Design review: an 80-residue minibinder against a GYD domain-containing protein

The most distinctive feature of this site is a leucine held between a glycine and a proline on a loop of the target, a greasy side chain in a stretch that otherwise offers mostly backbone. The target is a GYD domain-containing protein from an Actinomycetes bacterium, and the sequence used may be only one domain of it. Everything below, structures and outcomes alike, was computed; nothing was measured.

Target sequence: MTAGTTTKVTLGIFSGLPDPTWTLTAEQSNQLSALLAGLRRADGVAPMGGLGYHGFTIVGVDGTFVAFQGIVSHTSDPAYLLVDPQRSAEQFLLDTGRSHLTSEEIAAVNETLAESGTS

Starting binder sequence: MPLWSELSREEREKIIAKFFERLPPEVREEFKRELLRIFRKYPNDEPLSEEAEKDIRKFLRKFSRFPGLEFRKLVEEVRQ

Computed backbone of the complex, before any changes:
């Protein structure tokens, strides 16, 4: 029997228009959970996006996370931040969404990933 | 007439939503593509550059010709 938990991902790329949303497979959900479990907690303020790309919102059994600019914010109770300097969560989530996104939407995210570069 | 840069982010989001909702379906994909092009060119709106202001106003003017999409009236609606 398939696990009953559902992980939904929304790419925040339009301000005021419907953003693309898709559901992760069970395998993808497990991979995301393992990825997040490897990140360290940090203090600080989550980055704020502009009118365009402003991160991925993940809603699932562990609450709501927002992955943006190398931070993964748990925005539900309890709130906390995870440090993701390689932006691996954003890259992973983009990869899970490729069949659900237009080439322009993918390019918009990829441009921001390339601009950040590596440490 | 207010400038785009003078609107709050919430006001901007509501105005964009009204454009999308009120545009004919056959125009919505063009609007979406043009909007995304603007966002890719100007990813940061704090502060919004004068170049960005001009490009955004030109973009919105192109679509304001459709019924119910006069910019000044939309601003009034979202501020109520």
């Amino acid at each position: 029997m398939t696990a009953g938990t559902t992980t939904k991902v929304t790419l925040g790329i339009f301000s005021g228009l419907p953003d693309p949303t898709w559901t992760l497979t069970a395998e993808q959900s497990n991979q995301l959970s393992a990825l997040l479990a490897g990140l360290r907690r940090a203090d600080g303020v989550a980055p704020m996006g502009g009118l365009g790309y402003h991160g991925f919102t993940i809603v699932g059994v562990d609450g709501t996370f927002v992955a943006f600019q190398g931070i993964v914010s748990h925005t539900s109770d309890p709130a906390y931040l995870l440090v993701d300097p390689q932006r691996s969560a954003e890259q992973f989530l983009l990869d899970t969404g490729r069949s659900h996104l237009t080439s322009e939407e993918i390019a918009a995210v990829n441009e921001t990933l390339a601009e950040s570069g590596t440490s | 007439m207010p400038l785009w840069s003078e609107l709050s982010r919430e006001e901007r989001e509501k105005i964009i939503a009204k454009f999308f909702e009120r545009l004919p379906p056959e125009v919505r994909e063009e609007f979406k593509r043009e909007l995304l092009r603007i966002f890719r060119k100007y990813p940061n709106d704090e502060p919004l550059s004068e170049e960005a202001e001009k490009d955004i106003r030109k973009f919105l003017r192109k679509f304001s010709r459709f019924p119910g999409l006069e910019f000044r009236k939309l601003v009034e609606e979202v501020r109520q």

That leucine is Leu17 of the target. Its loop runs from Ile13 through Phe14, Ser15 and Gly16 to Pro18. A second loop, Gly49 to Gly52, carries another exposed leucine, Leu51, and a nearby helix adds an acidic edge with Glu104, Glu105 and Glu111 around Ala107 and Ala108. The binder met this surface with two helices. In helix 1, Arg9 hydrogen-bonded to the backbone of Gly49, Arg12 touched Leu51, Glu13 lay against Ser15, and Ile16, Ala17 and Phe20 covered the stretch from Ser15 to Leu17. In helix 2, Lys32, Leu35 and Leu36 covered Phe14, Leu17 and the start of the acidic helix, Phe39 sat on Leu51 and Gly52, and Arg40 lay on Ala108 and formed a salt bridge with Glu111. Each step below made one change to the best design so far, called the baseline.

The first step was L35H, in the middle of binder helix 2. Once this variant was considered, binding to the target was expected to increase relative to the baseline. Leu35 had rested on the target's Leu17; His35 kept that contact and added Phe14, while Phe39 of the binder let go of Gly52. A likely reason is that this spot favors a side chain that is partly polar yet still able to cover Leu17. L35H was carried forward.

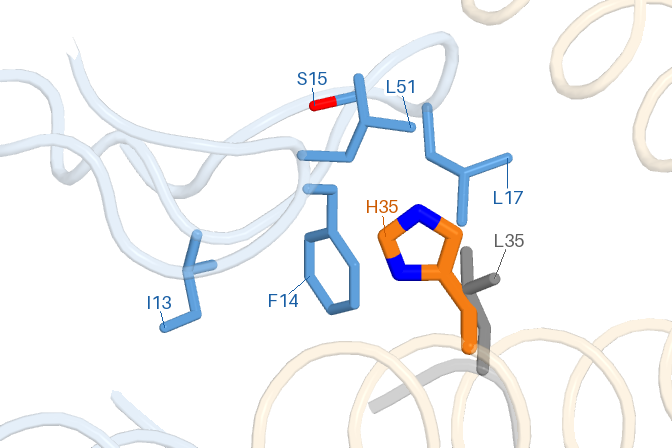
L35H, with the old side chain in gray, the new one in orange and target residues Ile13, Phe14, Ser15, Leu17 and Leu51 in blue. These views use one predicted model apiece and draw its polar contacts as dashes; the discussion ignores those that don't recur across predictions.

The next step was F20V, near the end of helix 1. The affinity call was a predicted steep decline from the baseline. Phe20 had covered Leu17 and Pro18 of the target. With Val20 the model could not place the binder reliably, so there are no new contacts to interpret. Valine is much smaller and has no ring, which probably left Leu17 and Pro18 poorly covered. The baseline kept Phe20.

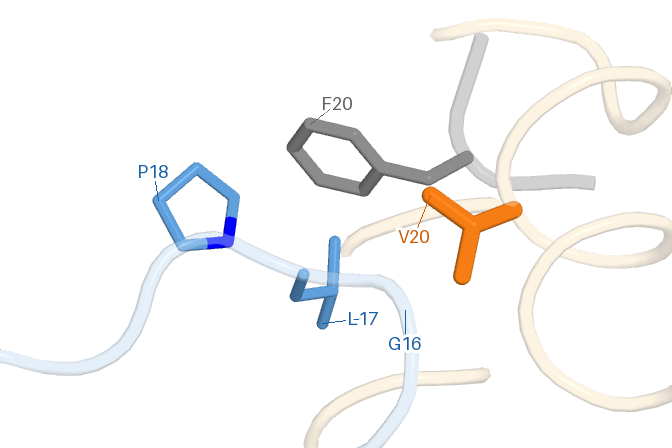
F20V, shown with target residues Gly16, Leu17 and Pro18.

F31Y followed, early in helix 2. Predicted binding held steady versus the baseline. Phe31 touched the target's Leu17, and Tyr31 did the same. The two side chains share an aromatic ring, and the added hydroxyl found no recorded partner on the target, which may be why so little moved. The baseline stayed with Phe31.

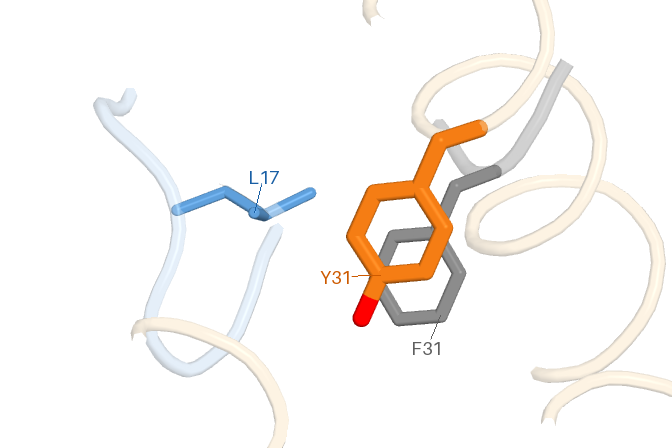
F31Y, shown with target residue Leu17.

L36W came next, one residue along from the histidine at 35. Once this variant was considered, binding was expected to fall far below the baseline. Leu36 had sat against Ile13, Glu104 and Glu105, where the target's first loop meets its acidic helix. Trp36 gave no dependable placement of the binder, so its contacts cannot be read. The likeliest cause is size: tryptophan is far bulkier than the leucine that fitted there. The change was dropped.

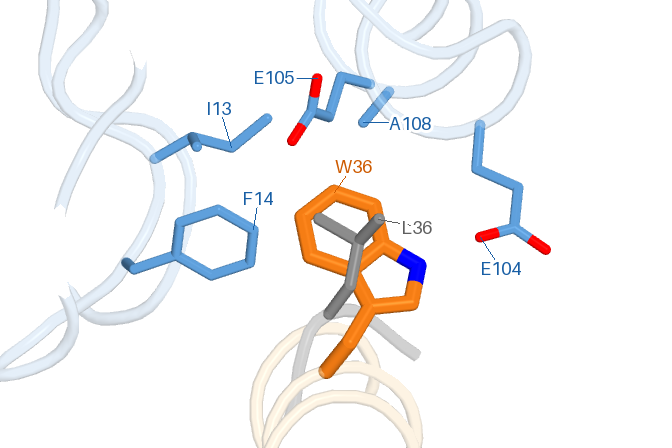
L36W, shown with target residues Ile13, Phe14, Glu104, Glu105 and Ala108.

F39T was tried further along helix 2. The affinity call was a predicted improvement over the baseline. Phe39 had rested on Leu51 of the target, and the smaller Thr39 still did. Around it, the binder's Glu13 gained a hydrogen bond to Ser15 and a contact with Gly16, and His35 reached Ser15; in exchange Trp4 and Arg12 left Leu51, and Ala17 left Gly16. The full aromatic ring was apparently not needed here, though this mixed trade does not settle why the outcome improved. F39T joined the baseline.

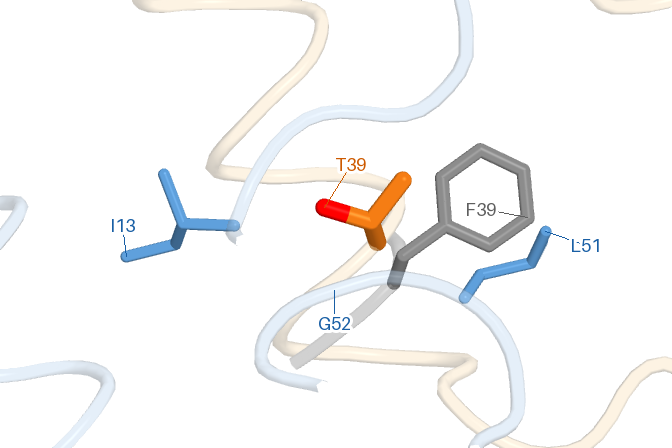
F39T, shown with target residues Ile13, Leu51 and Gly52.

P43L moved to the loop after helix 2. Predicted binding deteriorated sharply versus the baseline. The backbone of Pro43 had hydrogen-bonded with the backbone of the target's Leu51. Leu43 lost that bond and lay on Thr112 instead. Asp45 also left Leu51, and Glu13 lost both Ser15 and Gly16, while His35 gained Phe14 and Thr39 gained Gly52. Proline is unusually rigid, so a likely reason is that its replacement held this loop less firmly. Pro43 stayed.

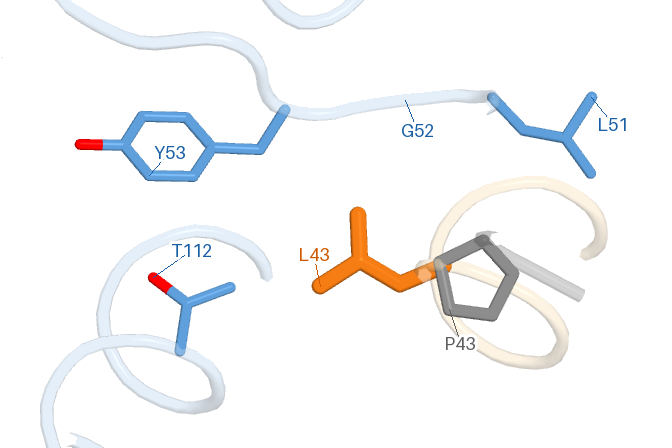
P43L, shown with target residues Leu51, Gly52, Tyr53 and Thr112.

P43T put a small polar residue at the same place. Once this variant was considered, binding was expected to decrease relative to the baseline. The backbone bond with Leu51 was lost again, and the side chain of Thr43 hydrogen-bonded to the backbone of Tyr53 instead. Leu48 gained Leu51 and His35 gained Phe14, but Asp45 left Leu51 and Glu13 lost its bond to Ser15. The new polar contact evidently did not make up for losing proline. The baseline was unchanged.

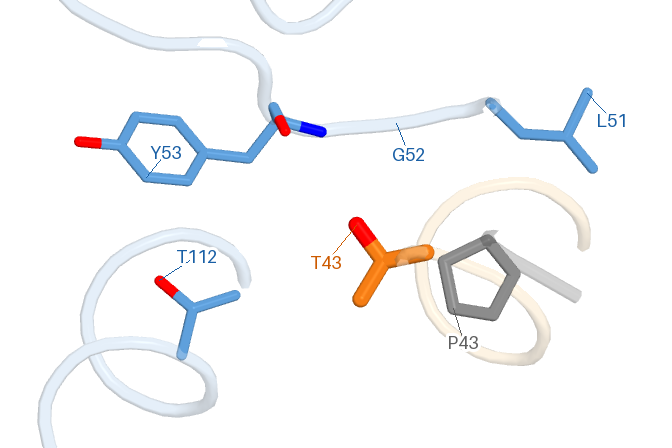
P43T, shown with target residues Leu51, Gly52, Tyr53 and Thr112.

P43E tested a negative charge there. The affinity call was a predicted decline from the baseline. The bond with Leu51 disappeared once more, as did Asp45's contact with Leu51 and Glu13's bond to Ser15; His35 again picked up Phe14. Glu43 also came close to Glu115 of the target, and two like charges repel, which probably added to the cost of giving up proline. Pro43 was retained.

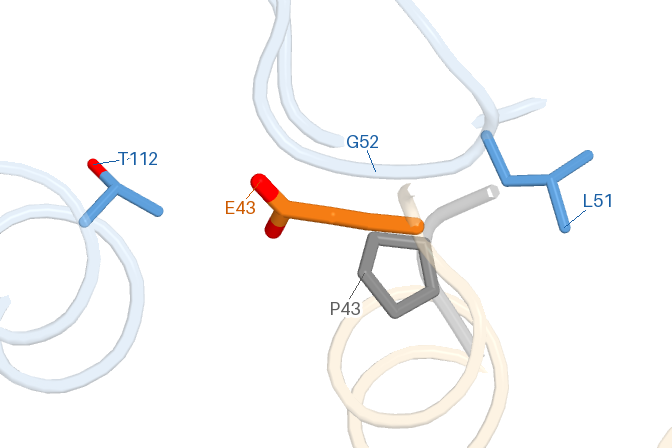
P43E, shown with target residues Leu51, Gly52 and Thr112.

R9Y returned to the start of helix 1. Predicted binding deteriorated versus the baseline. Arg9 made only slight contact with Gly49 and Gly50 in this baseline. Tyr9 did more: it hydrogen-bonded to Ser15 and to the backbone of Gly50, and lay against Gly50 and Leu51. Ile16, Ala17 and His35 also gained contacts, with Ser15, Gly16 and Phe14. Against that, Glu13 lost Ser15 and Gly16, and Pro43 lost its backbone bond with Leu51. The bulky ring may have cost more at its neighbors than it earned itself. Arg9 stayed.

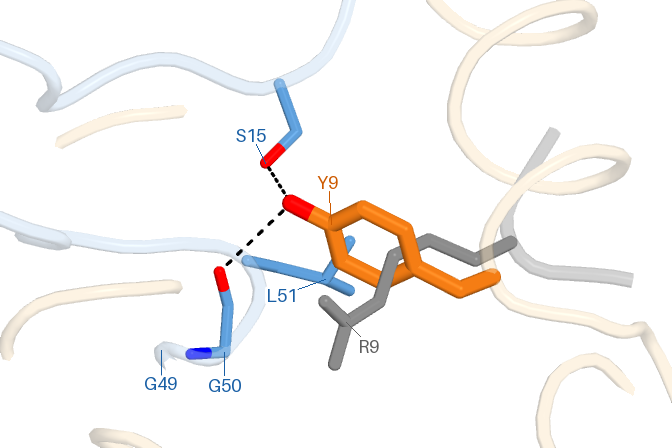
R9Y, shown with target residues Ser15, Gly49, Gly50 and Leu51.

P43W went back to the loop with the largest side chain. Once this variant was considered, binding was expected to decrease relative to the baseline. Trp43 kept the backbone bond with Leu51, lay against Phe68, Gln69 and Thr112, and hydrogen-bonded to Glu115. His35 gained Phe14 and Thr39 gained Gly52, while Glu13 lost its bond to Ser15, Leu36 left Ile13 and Asp45 left Leu51. Counting contacts does not explain this result, but proline's rigidity remains a reason that would fit all four replacements. The change was not kept.

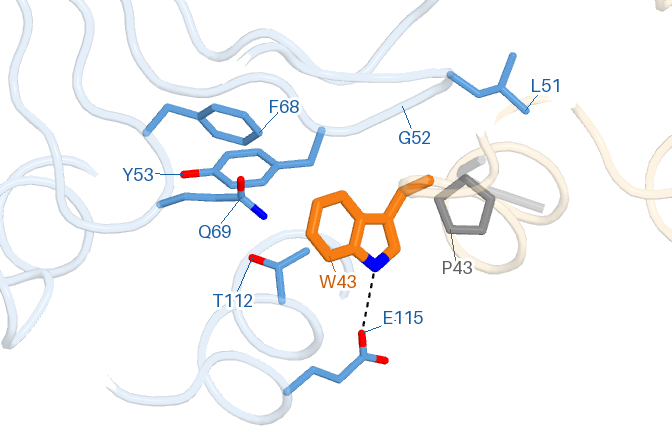
P43W, shown with target residues Leu51, Gly52, Tyr53, Phe68, Gln69, Thr112 and Glu115.

K32R was made in the first half of helix 2. The affinity call was no predicted departure from the baseline. Lys32 lay along Phe14 and Leu17 of the target; Arg32 kept both and added a salt bridge with Glu105. Both side chains carry a positive charge, so the swap probably altered the character of the spot very little. Lys32 stayed in the baseline.

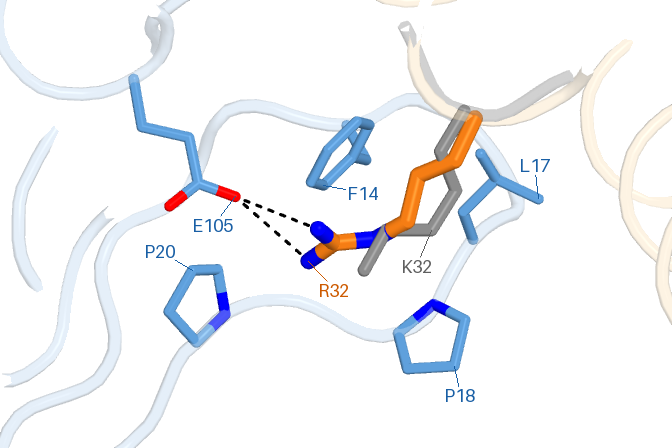
K32R, shown with target residues Phe14, Leu17, Pro18, Pro20 and Glu105.

A17Q was next, in helix 1. Predicted binding held steady versus the baseline. Ala17 was only just in reach of the target's Gly16, and Gln17, though longer and polar, was no closer. With so little contact before or after, there was not much for the change to affect. Ala17 was kept.

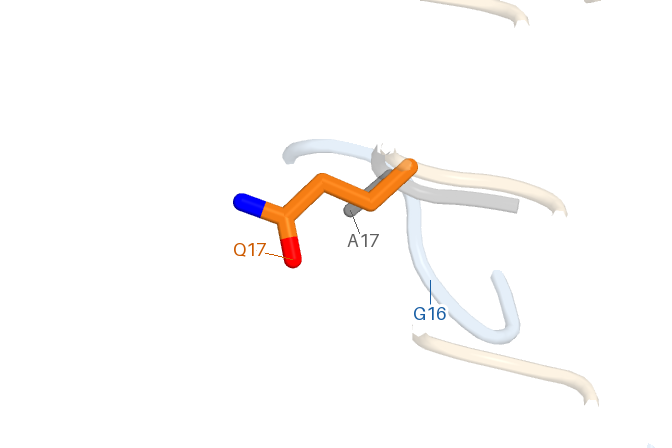
A17Q, shown with target residue Gly16.

R40G stripped a side chain from helix 2. Once this variant was considered, binding was expected to fall far below the baseline. Arg40 had lain on Ala108 and formed a salt bridge with Glu111 on the target's acidic helix. Gly40 kept no lasting contact with the target. Losing the positive charge opposite Glu111 is the plainest explanation. Arg40 stayed.

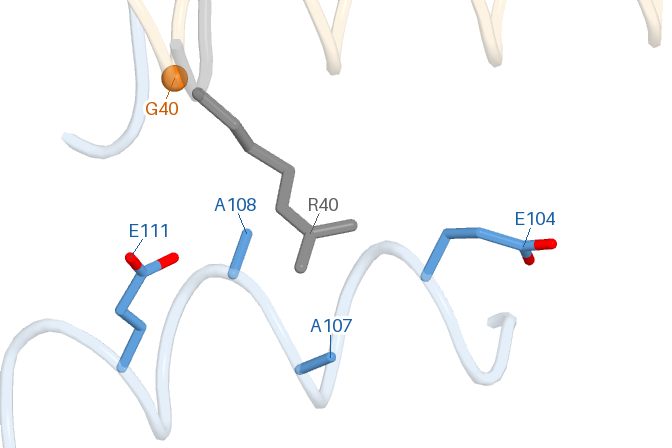
R40G, shown with target residues Glu104, Ala107, Ala108 and Glu111.

I16F enlarged a side chain in helix 1. The affinity call was a predicted improvement over the baseline. Ile16 had touched Gly16 and Leu17 of the target; Phe16 lay against Ser15 instead. His35 gained Phe14 and Thr39 gained Gly52, while Glu13 lost its bond to Ser15 and its contact with Gly16. The larger aromatic surface may suit this part of the loop, but the contacts alone do not make the case. I16F was carried forward.

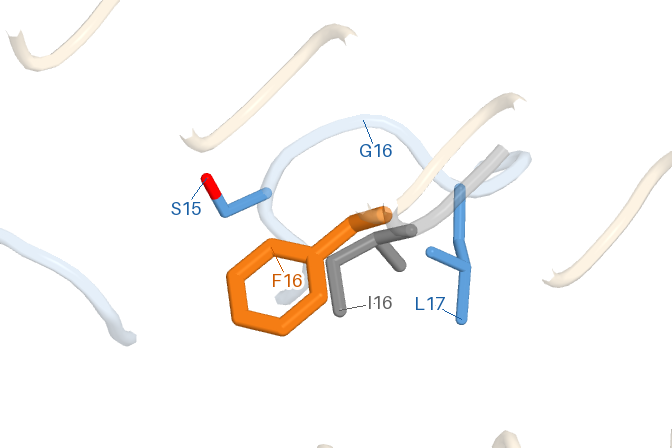
I16F, shown with target residues Ser15, Gly16 and Leu17.

H35Q revisited position 35. Predicted binding improved over the baseline. His35 had touched Phe14, Ser15 and Leu17, and its side chain hydrogen-bonded to the backbone of Ser15. Gln35 kept that bond and the contacts with Ser15 and Leu17, giving up only Phe14. This fits the earlier inference that a polar side chain suits the spot, and suggests that an aromatic ring is not essential to it. H35Q became part of the baseline.

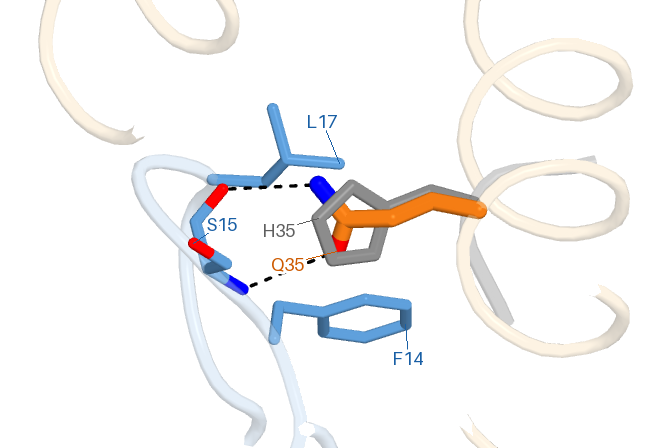
H35Q, shown with target residues Phe14, Ser15 and Leu17.

L48I exchanged one greasy residue for another in the loop after helix 2. Once this variant was considered, binding was expected to stay level with the baseline. Leu48 had brushed Leu51 of the target, and Ile48 made no lasting contact. The two side chains are alike in size and polarity, and the original contact was slight. Leu48 was kept.

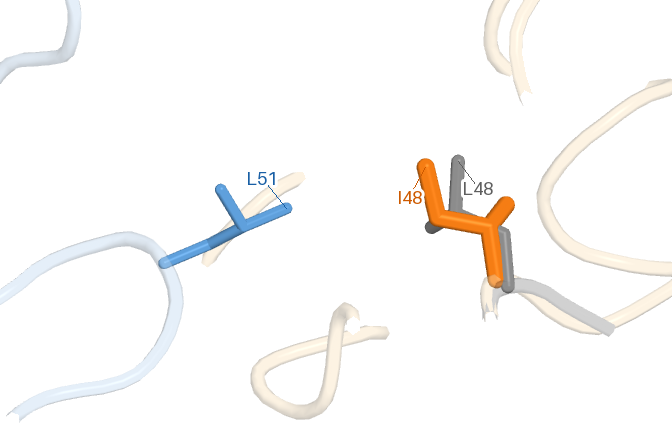
L48I, shown with target residue Leu51.

The overall best design is therefore the start with I16F, L35Q and F39T, predicted to bind far better than the start did, through an interface modelled with confidence.

Final binder sequence: MPLWSELSREEREKIFAKFFERLPPEVREEFKREQLRITRKYPNDEPLSEEAEKDIRKFLRKFSRFPGLEFRKLVEEVRQ

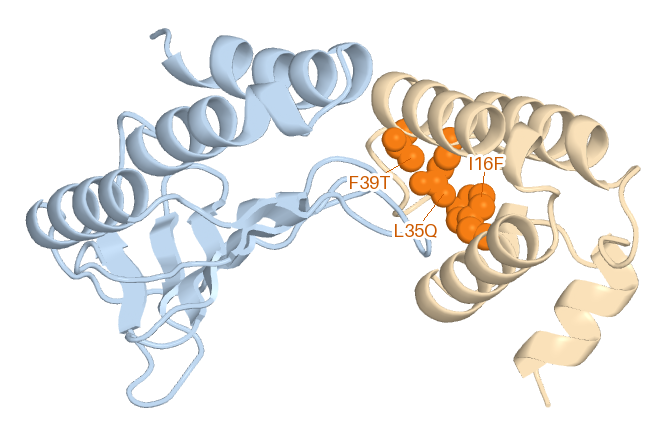
The whole final complex, with the target in pale blue, the binder in pale orange and the side chains that differ from the start as orange spheres.

What the predictions favor for this target is close cover of Leu17 with polar contacts beside it. Position 20 wants a large aromatic: Phe20 sits on Leu17 and Pro18, and valine was much worse. Position 31 accepts phenylalanine or tyrosine, and position 32 accepts lysine or arginine. At position 35 a polar, uncharged glutamine did best, then histidine, then leucine. At position 16 phenylalanine was favored over isoleucine, for reasons the contacts leave open. Position 36 wants leucine beside Ile13, Glu104 and Glu105, and tryptophan should be avoided. Position 39 did better with threonine than with phenylalanine on Leu51.

Toward the acidic helix, keep a positive charge at position 40 to pair with Glu111. In the loop, keep Pro43: leucine, threonine, glutamate and tryptophan were all predicted to be worse, even when new contacts appeared. Arginine was favored over tyrosine at position 9. Positions 17 and 48 hardly touch the target, and the single change tried at each made no predicted difference. The broader caution is that added contacts did not reliably bring better predicted binding, so a new contact should be weighed against what its neighbors lose.